# Fitting a helical minibinder to a DUF309 protein

The surface covered by the binder was a largely helical face of a DUF309 domain-containing protein from Alicyclobacillaceae, where aromatic side chains lay among acidic and basic ones. The binder, a 65-residue miniprotein, met it with helix 1, helix 3 and the loop that follows helix 3. Nothing was measured at the bench: all structures and effects on binding were predicted by a model.

Target sequence: MDEQVREFVRLFNEEQDFYECHELFELAWKAESEEPLKSFYKAMVQVATAQFKLNQGYMRGFRKLYGYAFGVLESLPDVYQGIDMARLRREWTAQLHRLPEADRIEEGTFRQHGLDYLQLRVQESGL

Starting binder sequence: MTKEERRRQIFLDLARAMEEDDYDGLLRRVRELSRRTGTPEDEEEDVRTAKRWIPLIAGIEEYVQ

This is the structural model for those sequences.
Amino acid sequence: MDEQVREFVRLFNEEQDFYECHELFELAWKAESEEPLKSFYKAMVQVATAQFKLNQGYMRGFRKLYGYAFGVLESLPDVYQGIDMARLRREWTAQLHRLPEADRIEEGTFRQHGLDYLQLRVQESGL
Amino acid sequence: MTKEERRRQIFLDLARAMEEDDYDGLLRRVRELSRRTGTPEDEEEDVRTAKRWIPLIAGIEEYVQ
């Protein structure tokens, strides 16, 4: 697994620092010219930004980012860059289905609706 | 305001974008922030940053014929 991807996963899972997730992969996206890796970086930025919007209470913004990014995630292999993409797709879709119907909720209250942040699953060898 | 603080504020503003906001409207908001908080050079850099970030953060593409 690439060092940048490992750091993204750490920021995402351990810190829930979705701003830094954005900064890291925005730079990677700018520097990358090859597909599907370039599109992967962009889609993952949008996953992280959707998590940020979840805490802000911005449900419409979450739905919009899902709509833009999900097709890219669906086009990737089930394991890509060491990440369990199949699980990510399922869990992000489950998150969308639990999302309050309102366009907006009070910031910081999303867990009261039975939601939590996603966790990325790394598919590394057991070796 | 430092460059990093301004970048973070741009991110927050774009992350709060409502569905009705359009690309040009978001750019105007970033320009306005930069005029309040920085130099003319900062404004141009911030606009370049926003052009990259609006599709990523708000999911709004620049309309080009």
């Amino acid at each position: 697994m690439d060092e940048q991807v490992r750091e993204f996963v750490r920021l995402f899972n351990e810190e829930q620092d979705f701003y830094e997730c954005h900064e890291l992969f925005e730079l990677a996206w700018k520097a990358e010219s090859e597909e599907p890796l370039k599109s992967f970086y962009k889609a993952m930025v949008q996953v992280a930004t959707a998590q940020f919007k979840l805490n802000q209470g911005y449900m419409r913004g979450f739905r919009k980012l899902y709509g833009y990014a999900f097709g890219v995630l669906e086009s990737l292999p089930d394991v890509y860059q060491g990440i369990d993409m199949a699980r990510l797709r399922r869990e992000w879709t489950a998150q969308l289905h639990r999302l309050p119907e309102a366009d907006r909720i009070e910031e910081g209250t999303f867990r009261q609706h039975g939601l939590d942040y996603l966790q990325l699953r790394v598919q590394e060898s057991g070796l | 305001m430092t460059k990093e603080e301004r970048r973070r504020q741009i991110f927050l503003d774009l992350a709060r974008a409502m569905e009705e906001d359009d690309y040009d409207g978001l750019l105007r908001r970033v320009r306005e922030l930069s005029r309040r908080t920085g130099t003319p050079e900062d404004e141009e850099e911030d606009v370049r940053t926003a052009k990259r970030w609006i599709p990523l953060i708000a999911g709004i593409e620049e309309y080009v014929q």

In the starting complex, binder helix 1 ran across target Y19, H22 and F52 toward R60. Helix 3 lay against target H22, E26, W29, K42 and T49, and the following loop reached target Y68. Each round compared one substitution in the binder with the current lead, the best design up to that point.

## The middle of helix 1

Round 1 introduced A17K, and given this substitution the model expected diminished binding. Binder A17 had no steady contact with the target, and the lysine variant could not be placed with confidence, so the contacts offered no explanation. Alanine stayed.

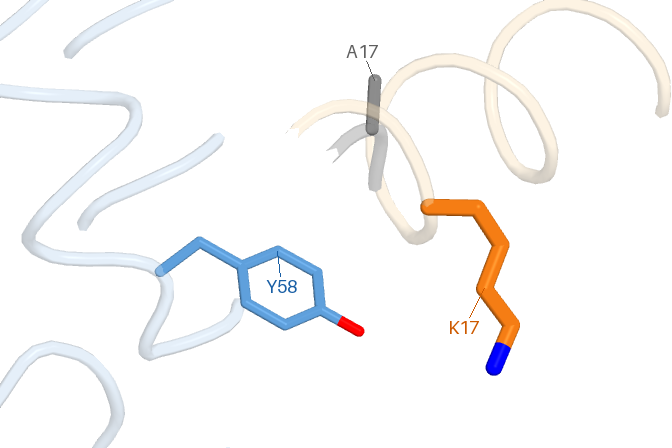
A17K near target Y58, with the old side chain in gray, the new one in orange and the target residue in blue. In every panel, a dashed line is a polar contact in that particular model; the text counts only contacts that most of the models share.

In round 2, F11D was judged likely to be highly detrimental to binding. Binder F11 had rested against target Y19, H22 and F52, whereas the aspartate variant had no reliable bound arrangement. A small, charged side chain probably could neither cover this aromatic patch nor repay the cost of shedding its water. The substitution was rejected.

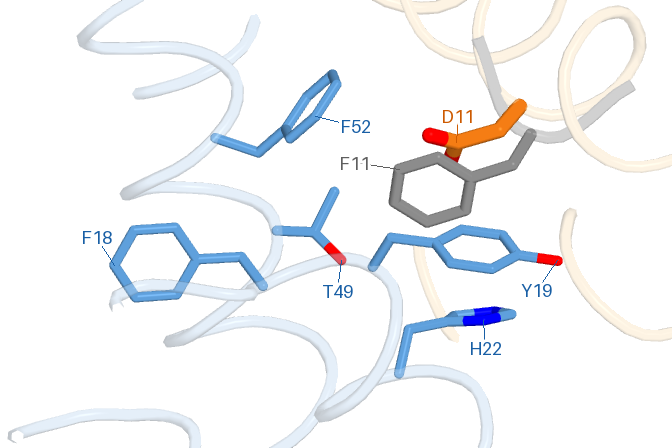
F11D, overlaid on the earlier design's pose, with target F18, Y19, H22, T49 and F52.

Following R16G in round 3, predicted binding was essentially unaltered. Binder R16 had only grazed target Q56 and Y58, and glycine made similarly marginal contact with target K53 and Y58. Elsewhere, binder L56 gained packing against target V45. The arginine apparently contributed little, but removing it brought no advantage, and the starting design remained the current lead.

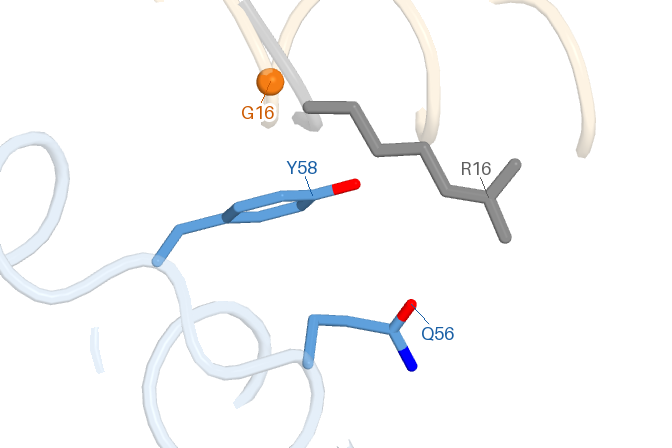
R16G beside target Q56 and Y58.

Round 4 tested F11P, and the modelled complex bound less tightly than that of the current lead. The ring that had met target Y19, H22 and F52 was gone, and the variant's placement was uncertain. Proline also lacks the amide hydrogen needed for helical hydrogen bonding, so it may have disturbed helix 1. Phenylalanine was retained.

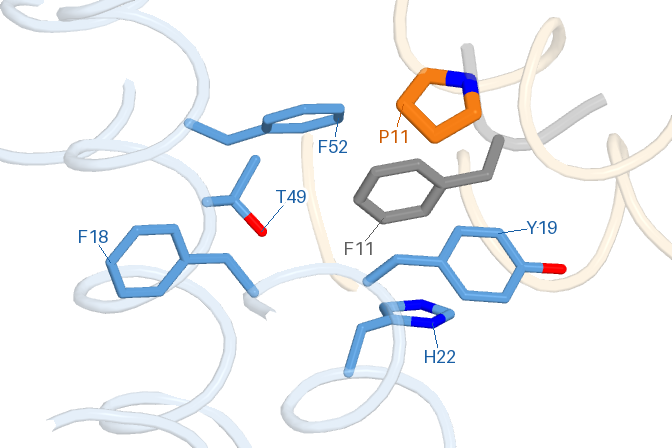
F11P among target F18, Y19, H22, T49 and F52.

## Helix 3, its adjoining loop and the end of helix 1

With E61K in round 5, computed binding came out far stronger than for the current lead. Binder E61, in the loop after helix 3, had formed a salt bridge with target K42, while the lysine found no lasting partner. Elsewhere, binder R7 gained a salt bridge to target E26, binder A15 settled against target Y58, and binder M18 gained a backbone hydrogen bond to target K64. Binder E19 lost its salt bridge to target R60, and binder W53 its packing against target E23.

The local contacts did not explain the gain. The charge reversal may instead have favored a different seating of the binder, particularly along helix 1. E61K was carried forward.

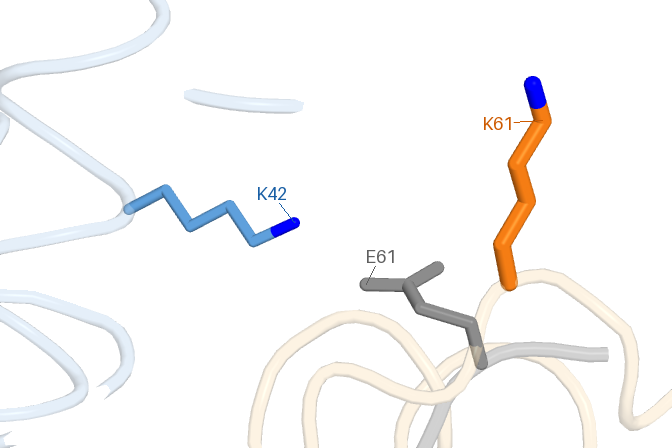
E61K beside target K42.

Given I57R in round 6, the model expected greatly diminished binding. Binder I57, in helix 3, lay against target H22 and T49, and arginine reached the same residues. However, binder W53 lost a hydrogen bond to target E26, and binder R16 lost its packing against target Y58. Accommodating a long, positively charged side chain here plausibly upset the fit elsewhere. Isoleucine stayed.

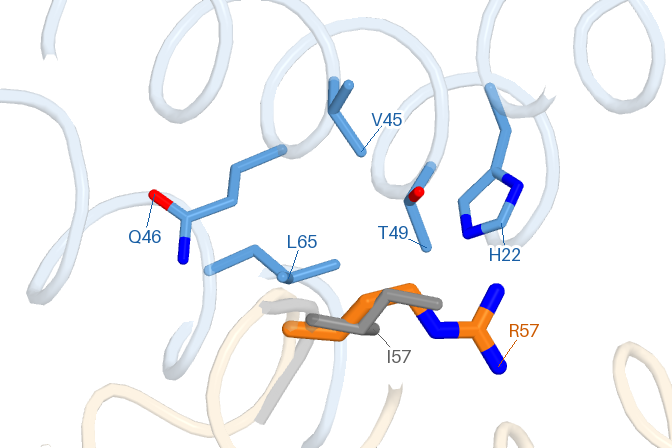
I57R with target H22, V45, Q46, T49 and L65.

E19D, in round 7, was predicted to be strongly detrimental to binding. In the current lead, E19 of binder helix 1 formed a salt bridge with target K53 and lay against target Y58 and R60. It also made a backbone hydrogen bond to target R60 and a hydrogen bond to the backbone of target G61. Aspartate kept none of these and sat near the like charge of target D103.

Binder A15 also parted from target Y58, and binder M18 from target K64 and L65, although new contacts appeared, including one between M18 and target Y58. Aspartate carries the same charge but is one methylene shorter, which suggested that reach mattered. It was not adopted.

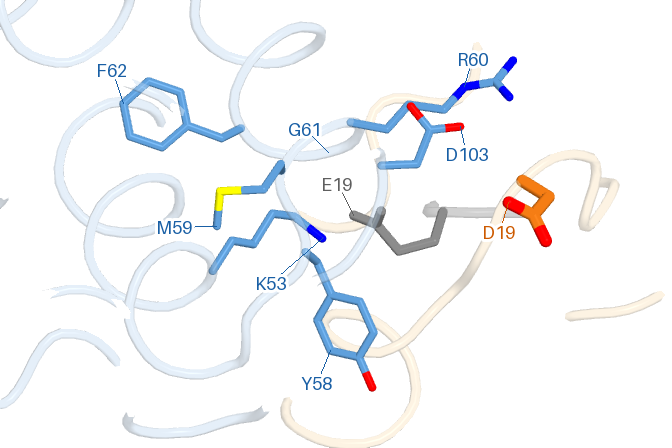
E19D with target K53, Y58, R60, G61 and D103.

Following L56M in round 8, modelled binding was sharply reduced. Like leucine, methionine at this helix 3 position nestled among target E26, W29, K42 and V45, but the backbone hydrogen bond to target Q46 disappeared. Binder G59 and K61 gained contacts with target Y68, while binder A15 lost target Y58 and binder M18 lost target K64 and L65. Branched leucine may have set the binder's position in a way that flexible methionine could not. Leucine was kept.

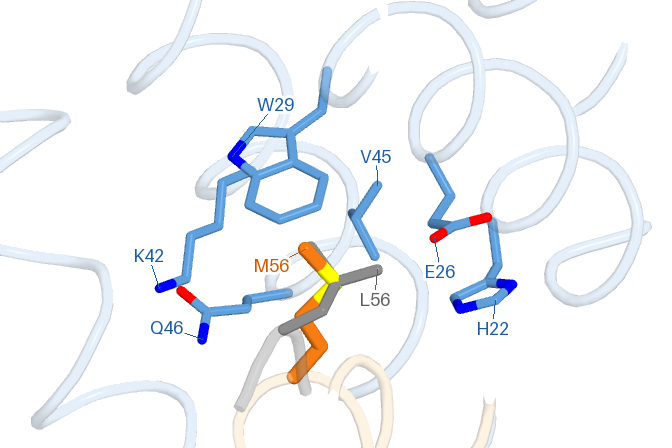
L56M among target E26, W29, K42, V45 and Q46.

Round 9 introduced E19I, and the complex was predicted to bind far less tightly than that of the current lead. Isoleucine preserved packing against target Y58 and R60 but lost the polar links to target K53, R60 and G61. Binder A15 exchanged its backbone hydrogen bond to target K53 for packing, and binder R7 lost its salt bridge to target E26. Nonpolar contact seemed a poor replacement for the carboxylate, and glutamate remained.

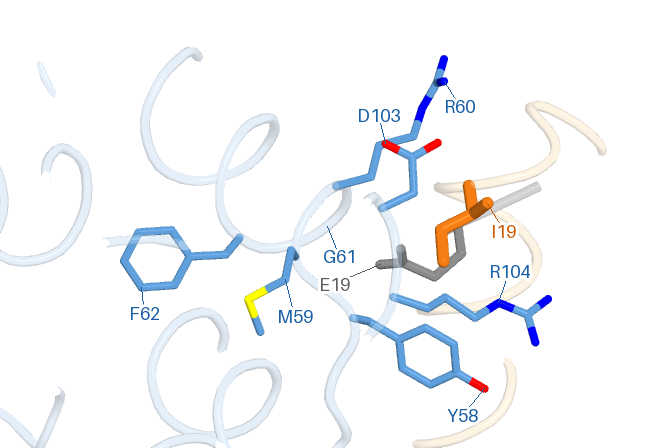
E19I near target Y58, R60, G61, D103 and R104.

With G59N in round 10, predicted binding came out stronger than for the current lead. Binder G59, just beyond helix 3, had merely brushed target Y68. Asparagine packed against that ring and formed hydrogen bonds to target K42 and Q46. Its amide, able both to donate and to accept hydrogen bonds, probably suited polar neighbors that glycine had no side chain to reach. G59N joined E61K in the current lead.

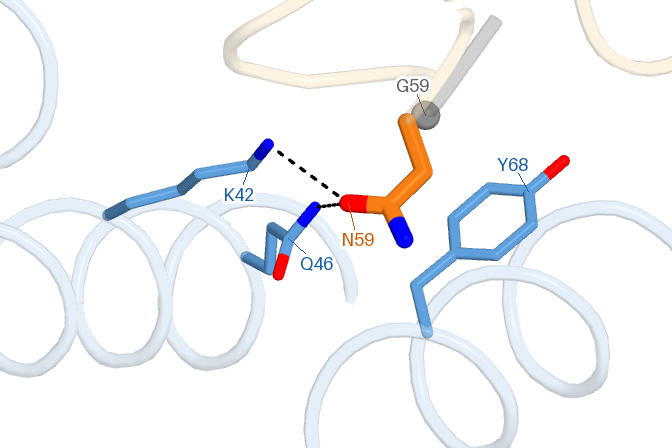
G59N with target K42, Q46 and Y68.

Given A58V in round 11, the model expected much weaker binding. Binder A58, at the end of helix 3, had made a backbone hydrogen bond to target Y68, and the valine variant yielded no dependable complex. Valine branches close to the backbone and favors helices less than alanine does, so crowding or distortion was a possible cause, though no contacts could confirm it. Alanine was retained.

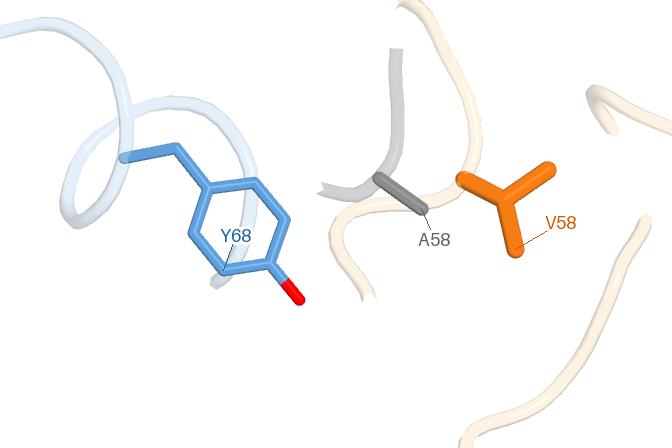
A58V, overlaid on the earlier design's pose, beside target Y68.

## Around target H22 and W29

In round 12, F11W was judged likely to be neutral for binding. Tryptophan kept the contacts of binder F11 with target Y19, H22 and F52 and extended to target F18, while binder M18 lost its packing against target K53. Together with the aspartate and proline results, this suggested that the patch favored an aromatic side chain without rewarding a larger one. The current lead kept phenylalanine.

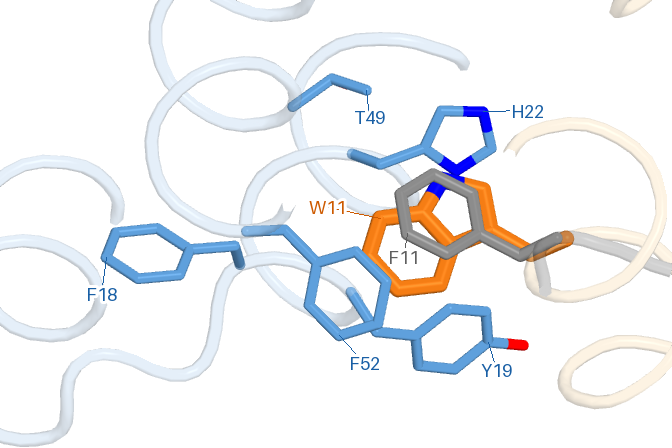
F11W among target F18, Y19, H22, T49 and F52.

Following P55L in round 13, computed binding was enhanced. Binder P55 had made a backbone hydrogen bond to target K42. Leucine preserved it and added packing against target W29, which binder R52 now touched as well. Covering the broad indole ring with an aliphatic side chain probably helped, and replacing proline may also have steadied helix 3. The current lead became P55L/G59N/E61K.

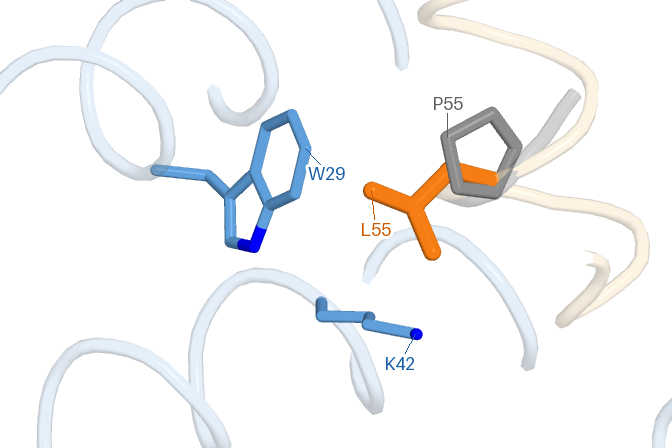
P55L beside target W29 and K42.

Round 14 tested I57Q, and the modelled complex bound about as tightly as that of the current lead. Glutamine maintained the packing against target H22 and T49 and the backbone hydrogen bond to target Q46, and added a hydrogen bond to H22. Binder M18 shifted its packing from target K53 to G61 and K64, and binder A58 lost its backbone hydrogen bond to target Y68. The site thus appeared to tolerate polarity, pointing to length or charge as arginine's earlier difficulty. I57Q was not carried forward.

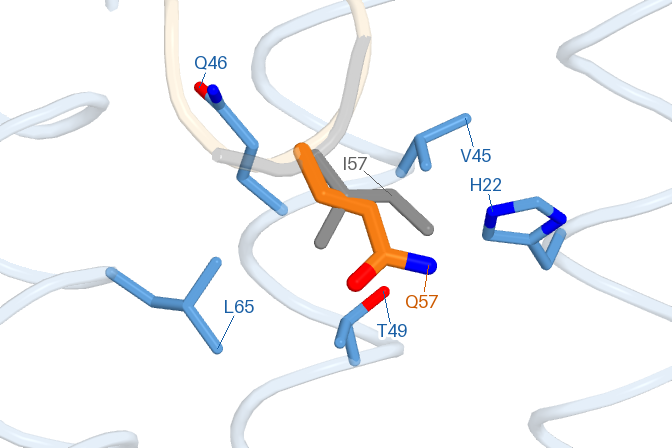
I57Q with target H22, V45, Q46, T49 and L65.

## Around target R60

With E20D in round 15, predicted binding came out about equal to that of the current lead. Both glutamate and aspartate at this helix 1 position made only glancing contact with target R60. The shortening that had been costly at binder position 19 made little difference here, presumably because no close interaction depended on it. E20 stayed.

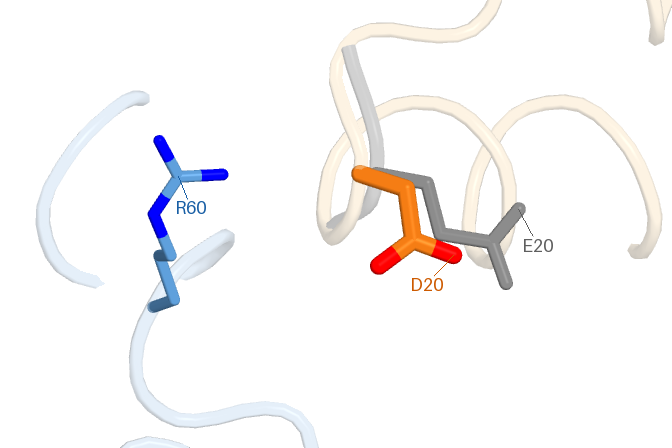
E20D beside target R60.

Given E19W in round 16, the model expected severely diminished binding. Tryptophan spread across target Y58, R60, D103 and R104 and kept the backbone hydrogen bond to R60, but gave up the salt bridge to target K53 and the hydrogen bond to target G61. Binder A15 and M18 also lost backbone hydrogen bonds, to target K53 and R60 respectively. Broader packing apparently could not offset these polar losses, and the substitution was rejected.

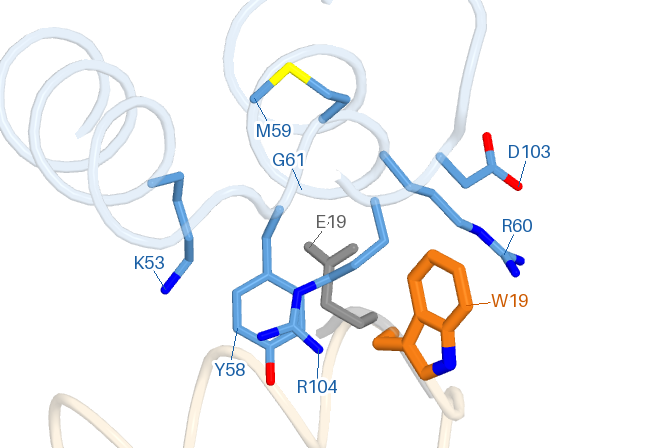
E19W with target K53, Y58, R60, G61, D103 and R104.

Round 17 repeated E19I, now in the P55L/G59N/E61K background, and it was again predicted to be highly detrimental to binding. This time the variant could not be positioned reliably. Isoleucine cannot reproduce glutamate's side-chain bonds to target K53 and G61, whose loss remained the likeliest explanation. The current lead was unchanged.

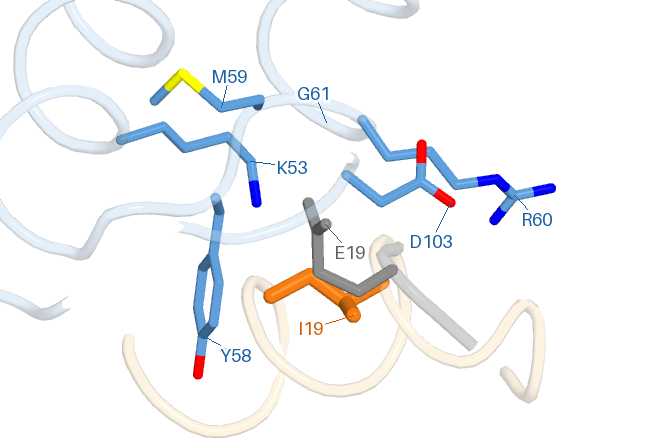
E19I, overlaid on the earlier design's pose, with target K53, Y58, R60, G61 and D103.

## The interface as a whole

The best design was P55L/G59N/E61K, which had a confidently modelled interface and was predicted to bind far better than the starting design.

Final binder sequence: MTKEERRRQIFLDLARAMEEDDYDGLLRRVRELSRRTGTPEDEEEDVRTAKRWILLIANIKEYVQ

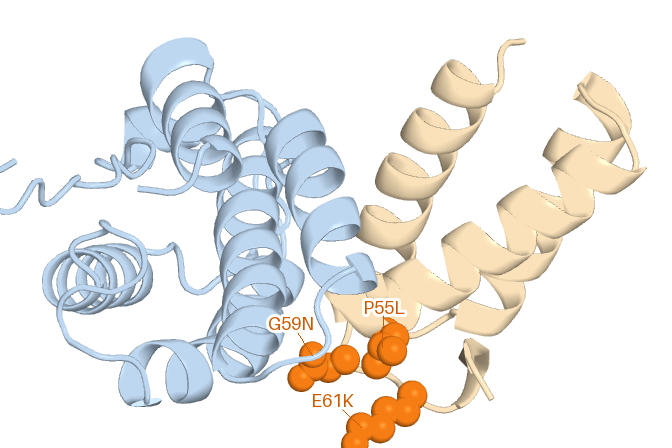
The whole final complex, with the target in pale blue, the binder in pale orange and the side chains that differ from the start as orange spheres.

On binder helix 1, the predictions favored an aromatic side chain at position 11, against target Y19, H22 and F52, and glutamate at position 19, with the charge and reach to engage target K53 and the backbone of G61. Binder R7 and D21 added salt bridges to acidic and basic parts of the target respectively, although neither was varied.

On binder helix 3, they favored leucine at 55 against target W29, leucine at 56 among target E26, W29, K42 and V45, uncharged isoleucine or glutamine at 57, and a small alanine at 58. In the binder's following loop, they preferred asparagine at 59, bonded to target K42 and Q46, and lysine over glutamate at 61, apparently for an indirect effect.

Binder positions 16 and 20 tolerated the substitutions tried. The predictions argued against aspartate or proline at 11, lysine at 17, a shorter or hydrophobic side chain at 19, methionine at 56, arginine at 57 and valine at 58. Overall, they favored a binder that covered the target's aromatic rings while preserving the salt bridge and hydrogen bonds around its own E19.